Tuning a nanobody against a DAGKc domain-containing protein

The target, a DAGKc domain-containing protein from Alphaproteobacteria (possibly one domain of it): MIAPSVLDEILVFVNAQGGSADVVPKLREQWASIHFTHCFEDELCLEKPVREGDTANVYVVDGSEHCMKITSDPDFATGVLIAELSE

The starting nanobody: QVQLQESGGGLVQAGGSLRLSCAASGSSLSRGSRGWYRQAPGKEREFVAGISRRGITRYADSVKGRFTISRDNAKNTVYLQMNSLKPEDTAVYYCAVNPFLADSDGNYIRLEKPYWGQGTQVTVSS

Modelled complex:
Amino acid sequence: MIAPSVLDEILVFVNAQGGSADVVPKLREQWASIHFTHCFEDELCLEKPVREGDTANVYVVDGSEHCMKITSDPDFATGVLIAELSE
Amino acid sequence: QVQLQESGGGLVQAGGSLRLSCAASGSSLSRGSRGWYRQAPGKEREFVAGISRRGITRYADSVKGRFTISRDNAKNTVYLQMNSLKPEDTAVYYCAVNPFLADSDGNYIRLEKPYWGQGTQVTVSS
């Protein structure tokens, strides 16, 4: 479970730092209990972000099964996917 | 929403080739991964091949070296070139949107259920 207020803080942080893959280590330092990963936004098609930012959108992932799965519900989320926007 | 139209199926002799095409429409974006699954009678639908937006490909072991997936993002179309066909390849082939996501570290992330086309029959005679 990732609280909505934490998602807001992550969005503010990503907006300030930029949405490139380099943001992932920085996010891990700030929120060590959350699994962070990165992709480009255009690798996603049917999924909806939980937050939309200036340079990236934020998605949540559920790592409770054997492999990670994108989810639309923060209540089941164990991780965050930063999806970098491109022009 | 996204509509998928497969074409290029048919009857072919063993050892022959077919090229499947899948045009996507409705949403008109070339976003996300594309792929092909197949289902033979009495069997579960199985993954055949997939390609990410950036061209990273994946193949089932049973088709590696014989099948090639490619995409044309400008036409929002994905292709499956099937060479050296065997009777075991006989199935309905389904085009799919969203079969997988590879993150920037190369880790595989499952997406919500792929969206499927109507399918095209491929029959390989001996």

The site on the target runs from a strand (Thr37 to Phe40) through an acidic helical turn (Asp42, Glu43) into a loop (Leu44 to Glu47), and includes a second loop (Cys67 to Ser72). Every structure and binding effect here is computed, not measured. Numbering is sequential along each chain, and each round is compared with the baseline, the best design so far.

Round 1 is R110E, in CDR3, which is not predicted to alter association with the target. Glu110 gives up Arg110's salt bridge to the target's Glu65 but keeps the packing against Cys67 and Lys69 and the backbone hydrogen bonds to Met68 and Ile70. The backbone pairing seems to matter more than the charge. The starting design remains the baseline.

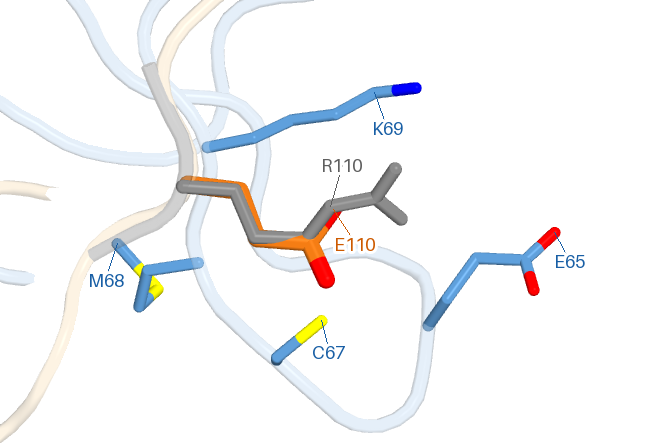
R110E beside target Glu65, Cys67, Met68 and Lys69, with the old side chain gray, the new one orange and the target blue. These views use one predicted model apiece and draw its polar contacts as dashes; only those that persist from model to model count as bonds in the text.

Round 2, G32M/R110E, beats the baseline on predicted affinity. In CDR1, Gly32 made a backbone hydrogen bond to the target's Asp42, whereas Met32 lies against Cys45 and Leu46. The binder's Arg31 loses its polar contacts with Glu41 and Leu44, and its Ile109 picks up Ile70. Since R110E alone was neutral, the gain probably comes from methionine covering that hydrophobic patch. Both changes carry forward.

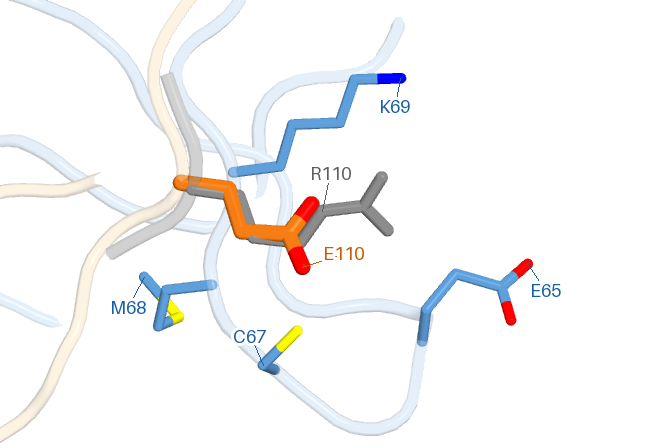
R110E with target Glu65, Cys67, Met68 and Lys69.

Round 3, N98S/P114L, is a large step backward in predicted binding, and the variant has no reliable pose. In CDR3, Asn98 had hydrogen bonded to the target's Glu47, while Pro114 had no steady contact. Serine may be too short to reach, or losing proline may loosen the loop. Neither change is kept.

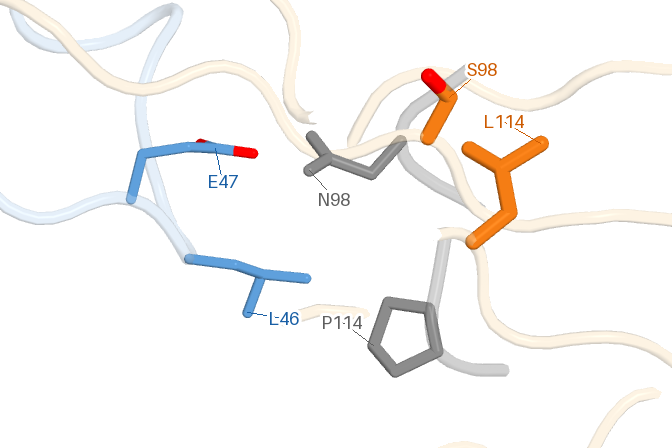
N98S/P114L laid onto the earlier design's pose, near target Leu46 and Glu47.

Round 4 tries L101E/E110R, and predicted affinity falls steeply, again without a trustworthy pose. Leu101 in CDR3 had nestled against the target's Cys39, Leu44 and Leu81, where a carboxylate would be costly to bury. Arginine at 110 was tolerated earlier, so Glu101 is the likelier cause, though it isn't tested alone. The baseline stands.

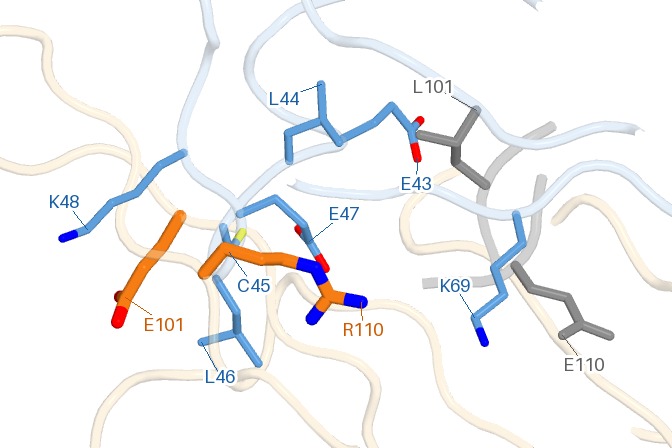
L101E/E110R laid onto the earlier design's pose, with target Glu43 through Lys48 and Lys69.

In round 5, D105E/L111F leaves the modelled association about where it was. Both positions are in CDR3. Asp105 had no steady contact, and Glu105 only grazes the target's Arg28. Phe111 keeps leucine's contacts with Glu47 and Ile70 and adds Leu44, so there appears to be room for a ring, but the pair earns nothing and is dropped.

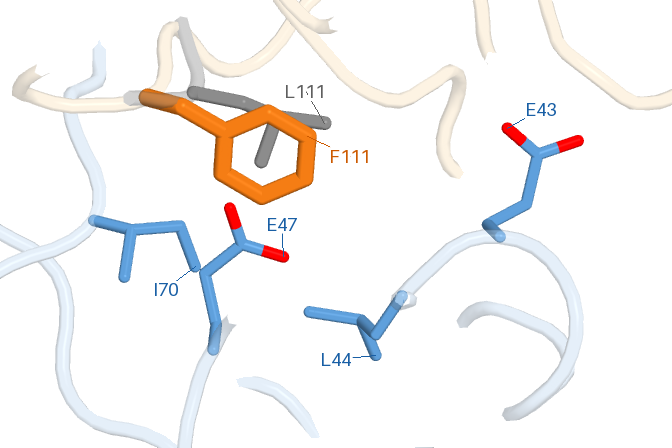
L111F among target Glu43, Leu44, Glu47 and Ile70.

Round 6, N98Y, loses heavily to the baseline on computed affinity, and no dependable pose emerges. This single change shows that position 98 is sensitive. Asparagine's small amide hydrogen bonds to the target's Glu47, and tyrosine is plausibly too bulky to take its place. Asn98 stays.

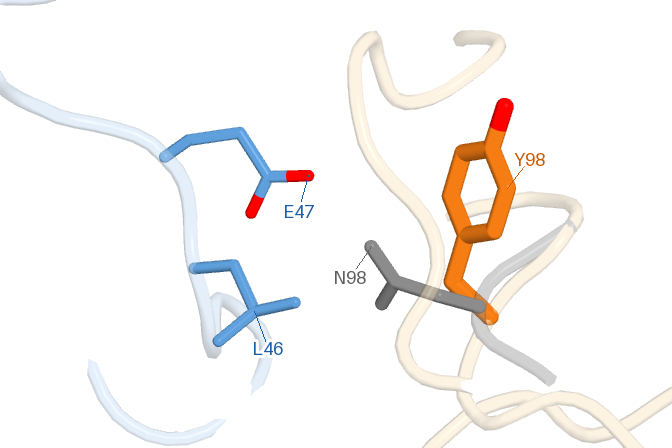
N98Y next to target Leu46 and Glu47.

Round 7, A102I/L111M, is an improvement in predicted binding. In CDR3, Ala102 had no steady contact, and Ile102 just brushes the target's Glu43. Met111 retains Glu47 and trades Ile70 for Leu44. A flexible side chain may settle better here, but Phe111 also reached Leu44 without a gain, and the two changes can't be separated. Both join the baseline.

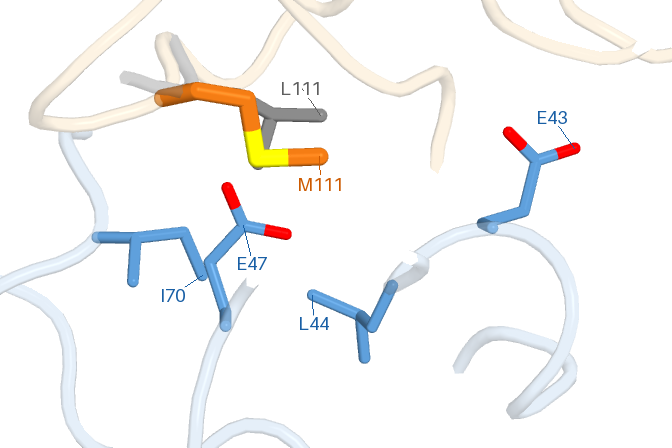
L111M with target Glu43, Leu44, Glu47 and Ile70.

Round 8 makes the CDR3 change Y108L, and expected affinity rises. Tyrosine and leucine both merely skim the target's Met68, and the only other difference is that the binder's Asn98 stops packing against Leu46. The contacts don't explain this gain. Leu108 carries forward.

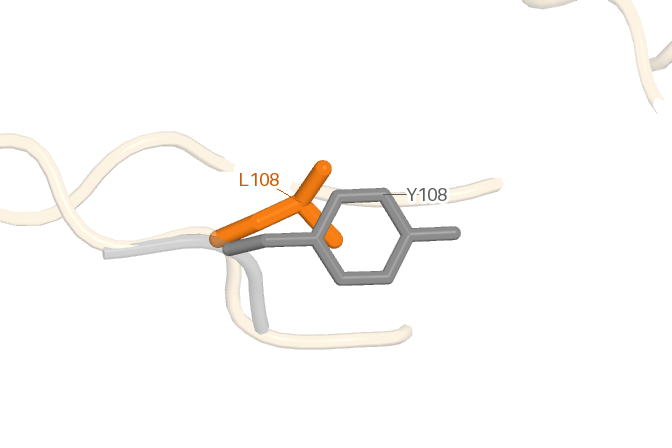
Y108L, with no target residue close enough to be drawn.

In round 9, S104L/L108E is predicted to weaken the association greatly, leaving no credible pose. Ser104 in CDR3 had been closely engaged with the target's His38, through backbone pairing, further hydrogen bonds and packing. Leucine has no hydroxyl and may crowd that strand. Position 108 had hardly any contact to lose, but it can affect the result, so Glu108 may share the blame. Both are discarded.

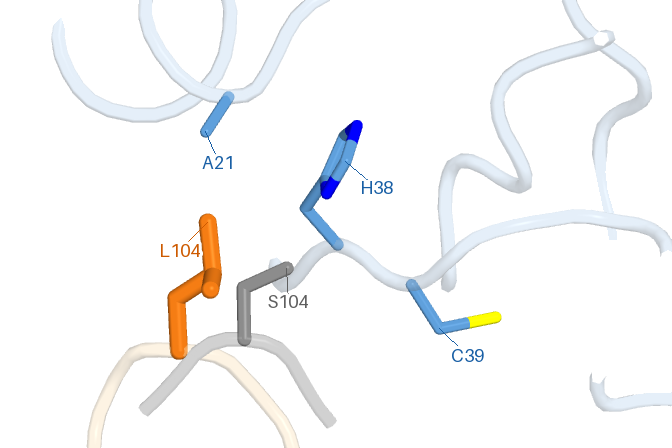
S104L near target Ala21, His38 and Cys39.

Round 10, S52Y/D103W, trails the baseline badly on predicted affinity and can't be placed with confidence. Ser52 in CDR2 sat at the fringe of the target's Glu43, and Asp103 in CDR3 hydrogen bonded to and rested against Thr37. Either aromatic could be too large for its spot, and tryptophan also removes the carboxylate facing Thr37. The baseline is unchanged.

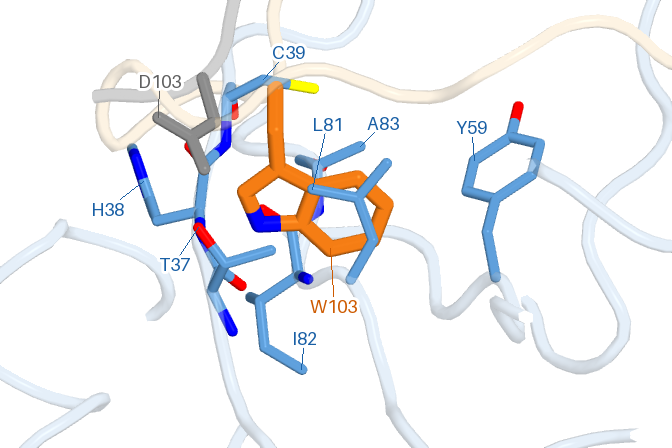
D103W laid onto the earlier design's pose, with target Thr37, His38, Cys39, Tyr59 and Leu81 through Ala83.

Round 11, R54Q/E112Y, is a major setback for modelled binding. Arg54 in CDR2 lay against the target's Phe40 and formed salt bridges with Asp42 and Glu43, whereas Gln54 only hydrogen bonds to Glu43. Glu112 in CDR3 packed against Thr71 and hydrogen bonded to Ser72, while Tyr112 has just glancing contact with Glu47, Lys69 and Ile70. Polar anchors go at both places, and either loss could be responsible. Neither change survives.

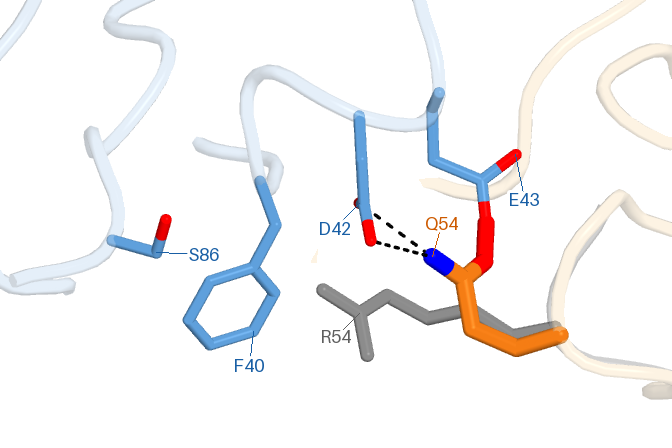
R54Q facing target Phe40, Asp42, Glu43 and Ser86.

Round 12 brings L108I/Y115S, and computed affinity holds roughly level. Ile108 skims the target's Met68 as leucine did, and Ser115, at the end of CDR3, gives up tyrosine's packing on Leu46. CDR2 also rearranges: Ser52 hydrogen bonds to Glu43 and Arg53 turns toward Leu44 and Cys45, while the Arg53 salt bridge to Asp42 and the Arg54 salt bridge to Glu43 disappear. Gains and losses may cancel, and the baseline stays.

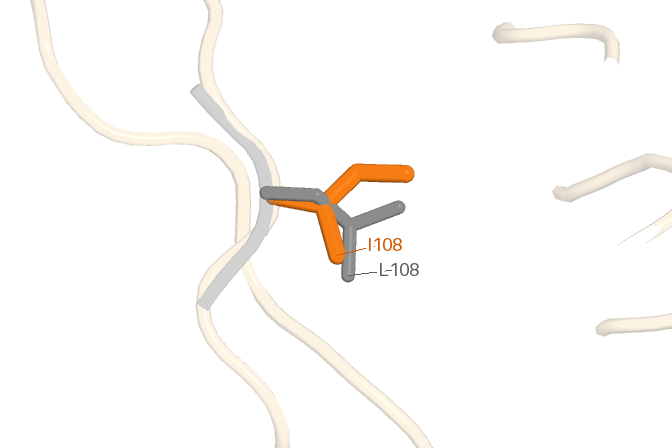
L108I, with no target residue within drawing range.

In round 13, L101F/I109F sharply weakens the predicted association. Phe101 keeps the target's Cys39 and Leu44, loses Glu43 and reaches Ile70 and Leu81. Phe109, also in CDR3, keeps Met68 but swaps Lys69 for Thr37. CDR2 shifts much as in round 12. The rings find plenty to touch, so the contacts alone don't account for the drop, though their bulk may strain the loop. Both are rejected.

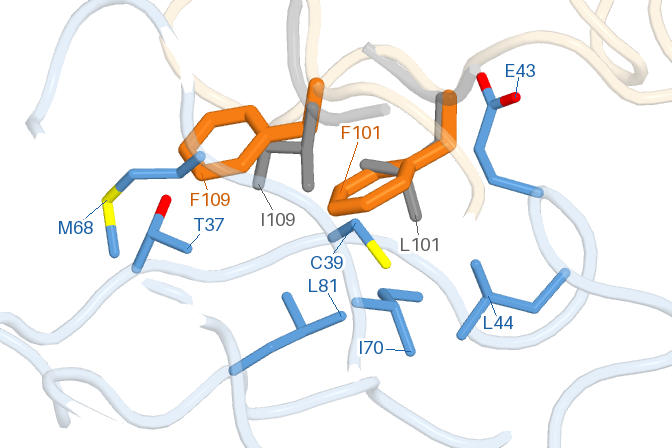
L101F/I109F among target Thr37, Cys39, Glu43, Leu44, Met68, Ile70 and Leu81.

Round 14, S52K/R54N, ties with the baseline on predicted affinity. Asn54 loses all of arginine's steady contacts, but Lys52, where serine hardly touched, forms a salt bridge to the target's Glu43. Elsewhere, the binder's Arg31 gains Cys45, Asn98 regains Leu46, and Arg53 stops packing on Glu43. Lysine may be standing in for the lost positive charge, so Arg54 itself looks replaceable. The baseline is retained.

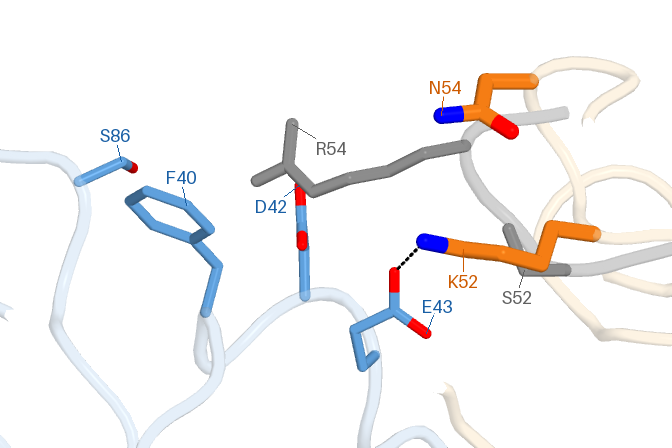
S52K/R54N opposite target Phe40, Asp42, Glu43 and Ser86.

Round 15, I102V/Y115F, is a step forward in expected binding. Ile102 only grazed the target's Cys39 and Glu43, while Val102 hydrogen bonds to Glu43 through its backbone, perhaps because the smaller side chain lets the loop approach. Phe115 packs on Leu46 as tyrosine did. CDR2 rearranges as in round 12, which was a tie, so that shift alone is an unlikely explanation. Both changes are adopted, with neither tested separately.

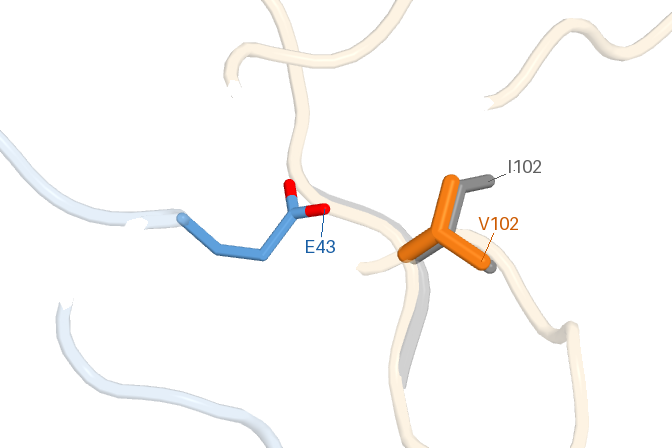
I102V beside target Glu43.

Round 16 tests V102F/M111L, and predicted affinity declines. Phe102 loses the backbone hydrogen bond and makes only faint contact with the target's Cys39 and Glu43. Leu111 trades Leu44 back for Ile70, the binder's Leu101 loses Glu43, and its Arg53 gains packing on Leu44. Excess bulk at 102 and the loss of methionine are both plausible causes. The baseline holds.

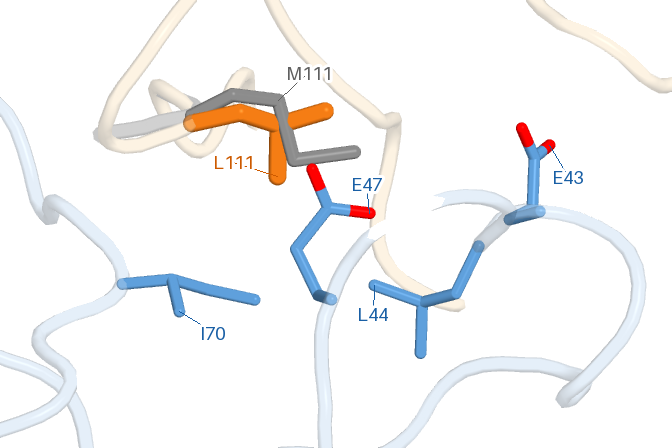
M111L with target Glu43, Leu44, Glu47 and Ile70.

The best design is the one from round 15, carrying G32M/A102V/Y108L/R110E/L111M/Y115F. It has a confidently modelled interface and is predicted to bind far better than the start.

Its sequence: QVQLQESGGGLVQAGGSLRLSCAASGSSLSRMSRGWYRQAPGKEREFVAGISRRGITRYADSVKGRFTISRDNAKNTVYLQMNSLKPEDTAVYYCAVNPFLVDSDGNLIEMEKPFWGQGTQVTVSS

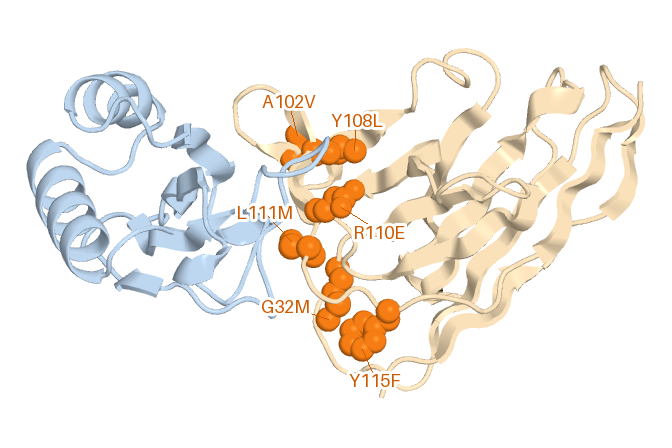
The final complex, target pale blue and binder pale orange, with side chains that differ from the start shown as orange spheres.

So what does this target want? The predictions favor hydrophobic cover for its Leu44, Cys45 and Leu46, supplied by the binder's Leu29, Met32, Leu101, Met111 and Phe115. They favor keeping compact polar residues at the anchors: Asn98 against the target's Glu47, Asp103 against Thr37 and Ser104 against His38. The acidic Asp42 and Glu43 appear to suit positive charge in CDR2, with some freedom in its placement, and a modest side chain such as valine at binder position 102.

Along the target's second loop, the predictions favor Ile109 for packing, backbone pairing at 110 with either charge, and Glu112 for hydrogen bonds to Ser72. Leucine is preferred to tyrosine at 108, for reasons the contacts don't reveal. The clearest thing to avoid is tyrosine at 98. Charge at 101 and extra bulk at 52, 101 through 104, 109 or 112 also look risky, although those warnings come from paired changes.